# Mutational analysis of a nanobody against a bacterial DUF2442 domain-containing protein

Target, a bacterial DUF2442 domain-containing protein: MFYPRIKDVKPLKDYTLIVAFDNGQIKKYDMRPLIAMPPFDILKDPLLFSMARVEAGGYGISWSDELDLSEYELWEHGELIANADAPPEG

Starting nanobody (numbered sequentially along the chain): QVQLQESGGGLVQPGGSLRLSCAASGFKFNVYDESWVRQAPGEGREWVSDIDDDGTNKYYADSVKGRFTIARDNVKNTLYLLMDSLKSDDTAVYYCARYLTFESSGIEVVYWGQGTQVTVSS

Folding the sequences together gives this model.
Amino acid sequence: MFYPRIKDVKPLKDYTLIVAFDNGQIKKYDMRPLIAMPPFDILKDPLLFSMARVEAGGYGISWSDELDLSEYELWEHGELIANADAPPEG
Amino acid sequence: QVQLQESGGGLVQPGGSLRLSCAASGFKFNVYDESWVRQAPGEGREWVSDIDDDGTNKYYADSVKGRFTIARDNVKNTLYLLMDSLKSDDTAVYYCARYLTFESSGIEVVYWGQGTQVTVSS
């Protein structure tokens, strides 16, 4: 297993996704390049963007049946920002 | 690795003012919600103030409203607490905390600073 599964997602109002992976890593992913172009441009609507959810099994994040991102994309192009399993004193 | 460093504490007379700073290193600052929490001798930790990730919403405990101001500078990766009209019961170690929460899973990541002593004494 090279790509961790997605455990949770938090969409922020600046079109950033905060993605928690099952290995404890938390990454941010910038959606702004994708929402500039079809098919993701509908996500410029902040209410729709805020509805991001983790697909069953953690293989991706979706907004609709037709609009999703894979765990591969989020893992490979996300920026590490935290580790939920890190020791408390760092 | 995230590290938080408070500064600006010290000894001050009642009615005085202090500015606390909390500098962060490591992961980027602008995705975290942030808090100030204090602990007086022999007591548990008491929440003081919160600020959300972009600084739009600020919240204060009743005991400090009108006297303390929370602020953040996301470019400098620094959290502030401006304390005015200090009283003896404000004496405590003040900690900054930086956190992310995920509603669906209940995952919470919290980083704590080491604390800075504030003493209000005549």

All structures and binding outcomes below came from a structure prediction model, and none was measured experimentally.

## CDR2, CDR3 and target residues 7–13

Step 1 introduced D53->Y + E103->P + S105->T into the starting nanobody, and predicted binding was improved. Whereas D53 had only grazed target L12, Y53 packed against it and hydrogen-bonded to the backbone of target K13. P103 rested on target V9, replacing a carboxylate that may have been repelled by target D8. T105 kept the serine's hydrogen bonds to target D8 and added packing on target K7 and D8. The pose shifted, and binder D33 gained a salt bridge with target K10. No mutation could be credited individually, and all three were carried forward as the current lead.

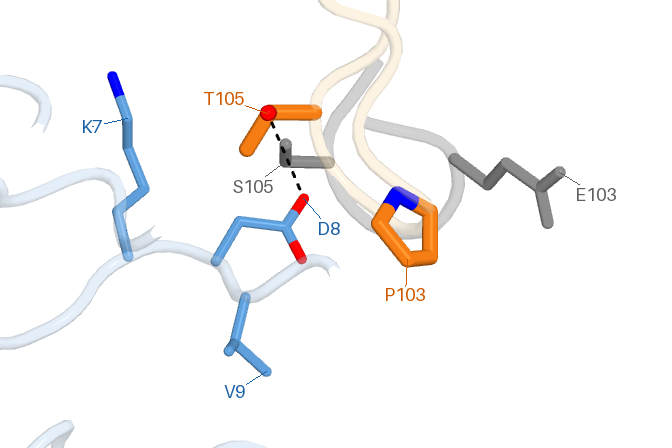
S105->T and E103->P beside target K7, D8 and V9, with old side chains in gray, new ones in orange and target residues in blue. Dashes in these pictures mark polar contacts in a single prediction; the description keeps to bonds found in a majority of the models.

In step 2, Y53->D + T101->L + V110->D left predicted binding essentially unchanged. D53 still lay against target L12 but lacked the bond to target K13, and D110 lost the valine's contact with target A82. L101 preserved a hydrogen bond to target K10, made through the binder backbone. A salt bridge between binder K28 and target E79 may have offset the losses. The current lead was retained.

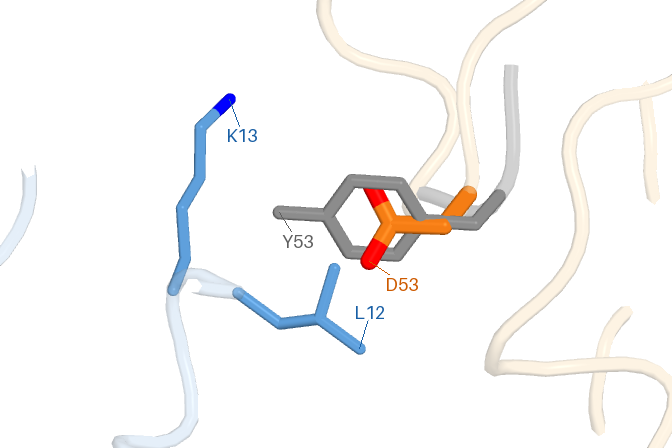
Y53->D with target L12 and K13.

The predicted effect of step 3, T56->G + P103->E + E108->V, was negative. Position 56 gave up a marginal contact with target K13, and V108 only brushed target I26 and A84, where the glutamate had packed on the latter. Restoring E103 removed the contact with target V9, and nearby binder T105 lost its packing. An acidic residue near target D8 was a plausible cause, although it was not tested alone.

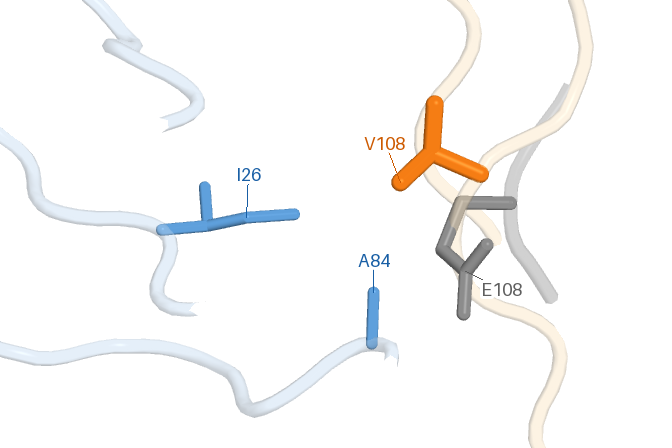
E108->V with target I26 and A84.

## The aromatic residues of CDR2 and CDR3

Step 4 made the single mutation F102->L, with little change in predicted binding. The phenylalanine had spanned target D8, V9, K10, I18, A20 and I26, of which leucine reached only D8 and A20. The binder D33 salt bridge also disappeared. New contacts from binder P103, S104 and I107 to the target strand possibly compensated for the smaller hydrophobic side chain. The current lead kept F102.

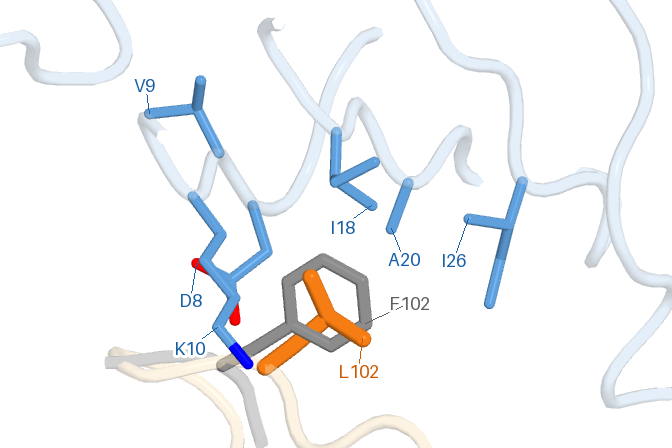
F102->L among target D8, V9, K10, I18, A20 and I26.

With Y53->Q in step 5, predicted binding was reduced. Glutamine maintained packing on target L12 but not the hydrogen bond to target K13, and binder L100, V110 and Y111 lost contacts with target I18, A82 and I81, respectively. Aspartate had lacked the same bond without penalty in step 2, so that loss was at most a partial explanation.

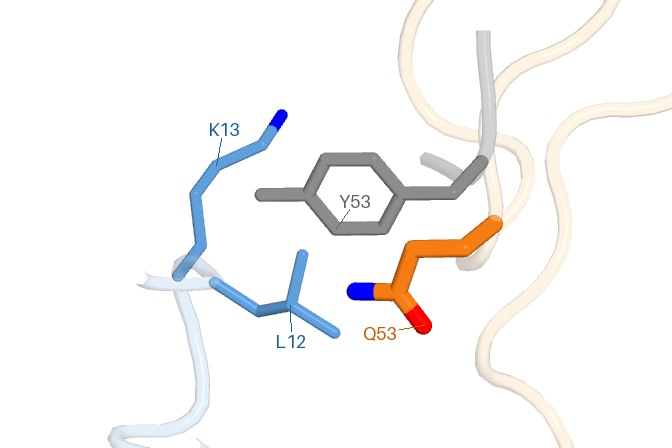
Y53->Q next to target L12 and K13.

Step 6, F102->Y, had a strongly negative predicted effect. The complex could no longer be modelled with confidence, leaving no new contacts to examine. The phenylalanine ring had occupied a largely nonpolar patch around target I18, A20 and I26. Since the smaller leucine was tolerated, the added hydroxyl probably lacked either room or a hydrogen-bonding partner there.

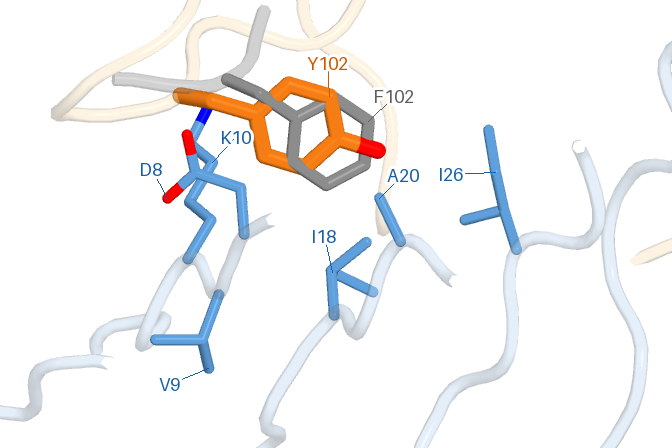
F102->Y with target D8, V9, K10, I18, A20 and I26.

## Loop contacts around target K13 and D8

Step 7 combined N30->W + Y53->M + E108->V, and predicted binding was reduced. Neither residue at position 30 engaged the target consistently, and methionine reproduced none of the tyrosine's contacts with target L12 and K13. As in step 3, V108 made only glancing contacts and binder T105 lost its packing, so either position 53 or 108 could have been responsible.

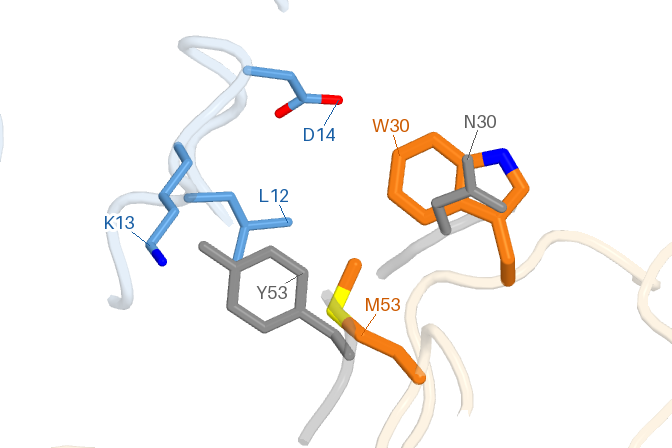
Y53->M and N30->W with target L12, K13 and D14.

T56->S + T105->S + V110->D, in step 8, had a negative predicted effect. S56 gained a hydrogen bond to target K13, but D110 lost contact with target A82 and the pose moved. S105 retained the hydrogen bonds to target D8 while losing the packing on target K7 and D8. Because V110->D had been tolerated in step 2, the missing methyl group at position 105 was a reasonable suspect.

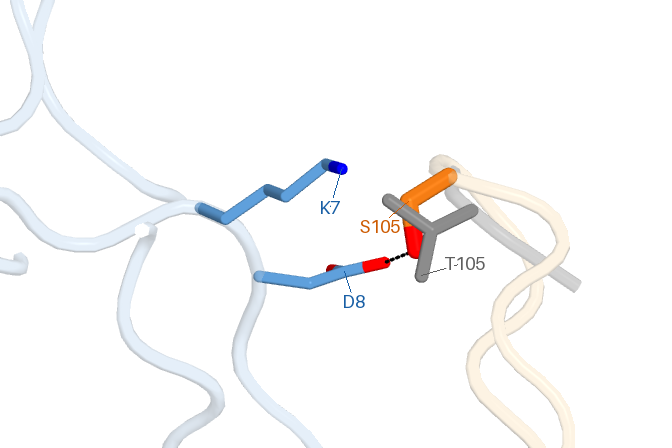
T105->S beside target K7 and D8.

In step 9, Y32->M + Y53->D + P103->Y greatly reduced predicted binding. No reliable pose was obtained. In the current lead, Y32 and Y53 hydrogen-bonded to the backbones of target I81 and K13, and P103 lay against target V9. Removing both tyrosines while replacing a rigid proline with a bulky ring may have disturbed all three loops at once.

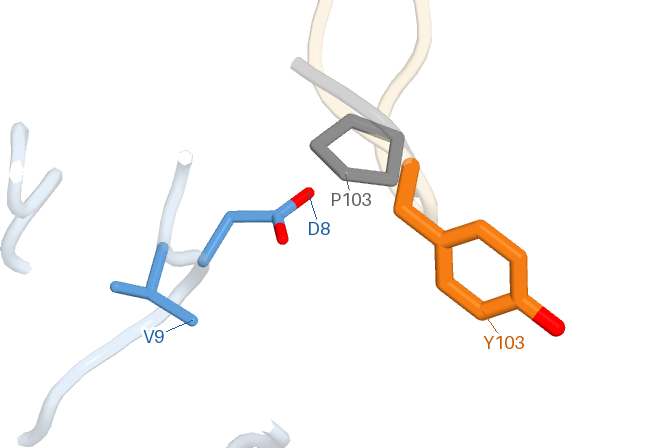
P103->Y with target D8 and V9.

Step 10 tested D54->E + T56->S + Y111->N, for which the predicted effect was negative. The longer E54 kept the salt bridge with target K13 and added packing against it, while S56 lost the threonine's faint contact there. N111 did not replace the tyrosine's hydrogen bond to the target I81 backbone. That bond had also been lost in the neutral step 2, so the contacts did not clearly explain the decline.

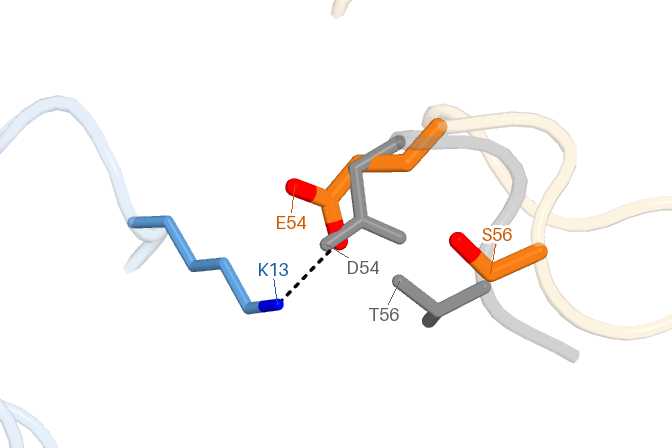
D54->E and T56->S beside target K13.

After N30->D + Y53->D + E108->A in step 11, predicted binding was sharply reduced. Position 30, previously without a stable contact, now placed a negative charge near target D14. D53 scarcely reached target L12, and A108 lost contact with target A84. Repulsion from target D14 may help explain why this combination fared so much worse than step 2, which also contained Y53->D. Nothing from steps 2–11 was carried forward.

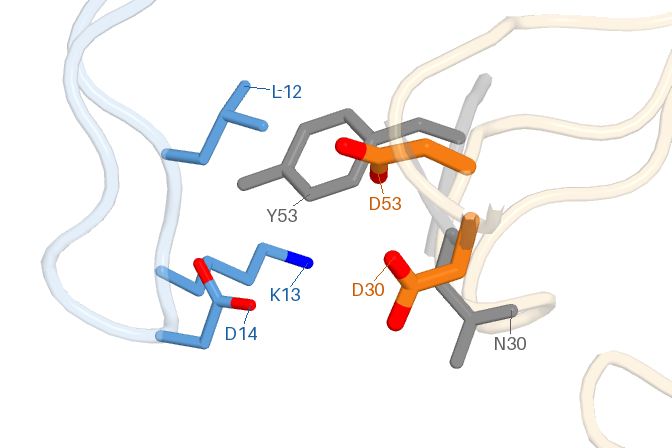
Y53->D and N30->D with target L12, K13 and D14.

## CDR3 and CDR1 across the target strands

Step 12 introduced E108->L alone, and the predicted effect was positive. Glutamate had packed on target A84, whereas leucine lightly touched target K7, A20, I26 and A84. Binder K28 gained a salt bridge with target E79 and binder T56 a hydrogen bond to target K13, although binder L100, T105 and V110 lost some packing. Leucine may have suited this mostly nonpolar surface better than a carboxylate. The shorter valine and alanine had appeared only in unfavorable combinations, so a general benefit of hydrophobicity was not established. This variant became the current lead.

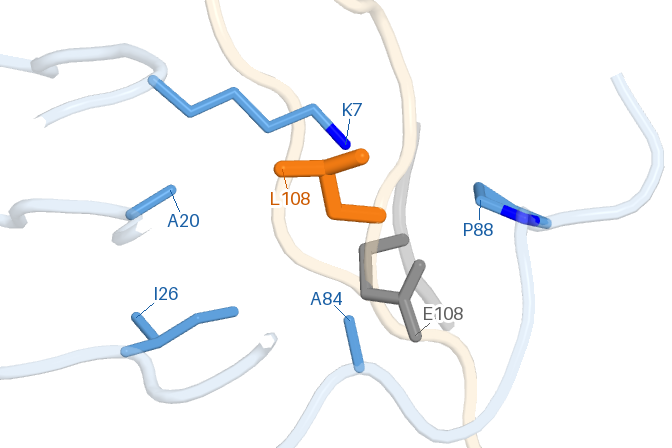
E108->L with target K7, A20, I26, A84 and P88.

For step 13, E34->M + T101->L + S104->N, predicted binding was greatly reduced. Locally, little seemed amiss: L101 kept its backbone bond to target K10, and N104 added a hydrogen bond to target D8. However, the pose shifted and binder F29 came away from target K28, E79 and I81. Position 34 had no persistent target contact before or after, so any effect of methionine was presumably indirect.

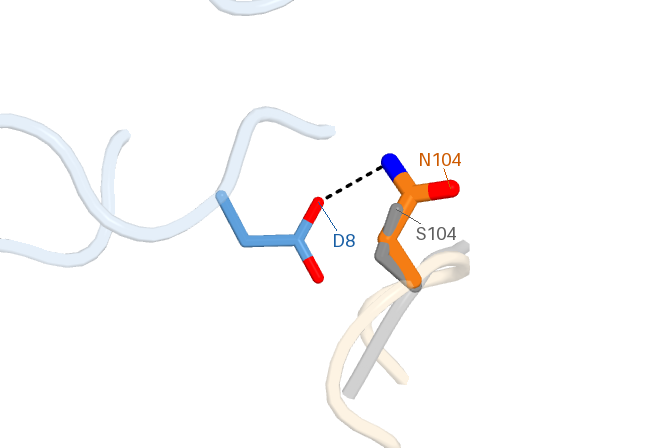
S104->N beside target D8.

Step 14 made the mutation D33->S, with a strongly negative predicted effect. The aspartate had formed a salt bridge with target K10, and the short, neutral serine made no stable contact in its place. This single mutation showed the importance of D33, probably through charge complementarity, although the bridge itself had lapsed harmlessly in step 4 with the aspartate still present.

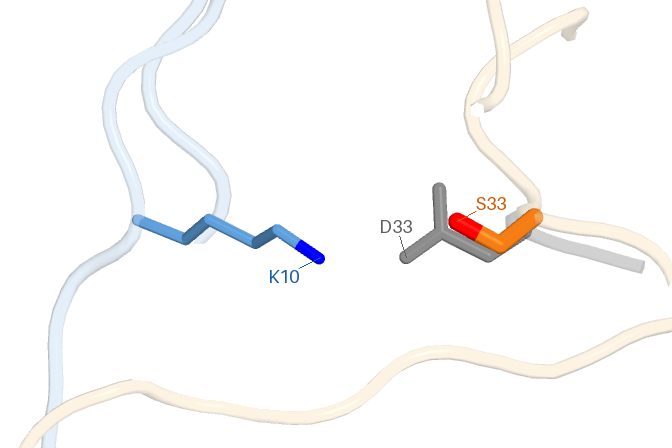
D33->S with target K10.

In step 15, P103->V + V110->H + Y111->L markedly reduced predicted binding. Proline had packed on target K10 in the current lead, whereas valine only skimmed target D8. Position 110 remained out of steady contact, and L111 exchanged a slight touch on target A82 for packing on target E89. As in step 13, binder F29 lost its contacts with target K28, E79 and I81, suggesting a disturbance that extended to CDR1.

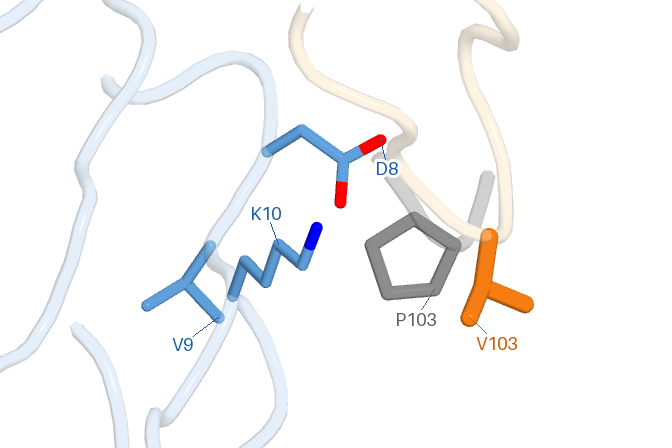
P103->V with target D8, V9 and K10.

Step 16 applied Y32->W + T101->L + S104->N to the current lead, still that of step 12, and predicted binding was improved. Y32 had by then only grazed target I81 and A82, and the larger indole packed on the latter. L101 preserved its backbone bond to target K10. N104 added a side-chain hydrogen bond and packing at target D8, while binder P103 and T105 gained packing along the same strand. The two CDR3 mutations had also been present in step 13, which pointed to E34->M as the likely liability there, unless W32 had compensated for them here. All three mutations were kept.

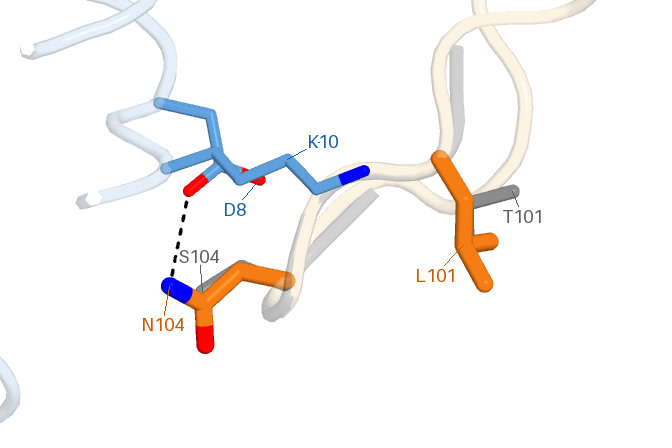
S104->N and T101->L with target D8 and K10.

## The final interface

The best design overall was that of step 16, carrying Y32->W + D53->Y + T101->L + E103->P + S104->N + S105->T + E108->L. Its predicted binding was greatly improved over the starting nanobody, and its interface was modelled with confidence.

Final sequence: QVQLQESGGGLVQPGGSLRLSCAASGFKFNVWDESWVRQAPGEGREWVSDIDYDGTNKYYADSVKGRFTIARDNVKNTLYLLMDSLKSDDTAVYYCARYLLFPNTGILVVYWGQGTQVTVSS

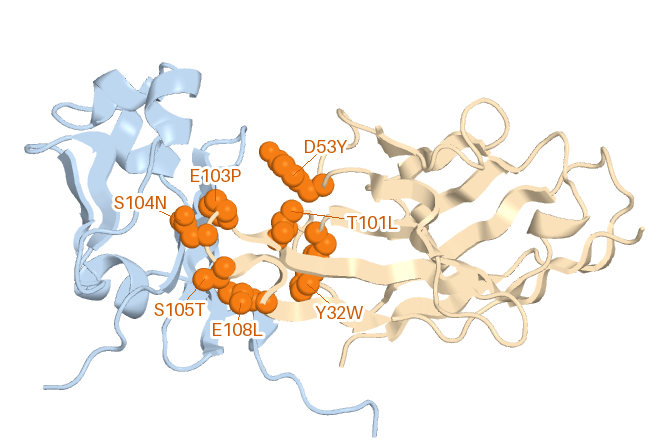
The final complex, with the target in pale blue, the binder in pale orange and side chains differing from the start as orange spheres.

The predictions favored a CDR3 laid along target K7–K10, held by backbone hydrogen bonds from binder positions 101, 104 and 105. The preferred loop had proline at 103 and neutral polar residues able both to bond and to pack, N104 and T105, at target D8. Binder position 102 called for a nonpolar side chain, phenylalanine or leucine, over target A20, and leucine was preferred to glutamate at 108.

In the other loops, the predictions favored acidic D33 and D54 facing target K10 and K13, and tyrosine at 53 against target L12. Aromatic F29 and W32 covered the surface around target I81 and A82. The clearest changes to avoid were tyrosine at 102 and loss of the aspartate at 33, followed by glutamine at 53. Evidence from combined mutations also argued against acidic residues at 30 and 103, near target D14 and D8, and against replacing P103 or E34 or displacing F29 from the target.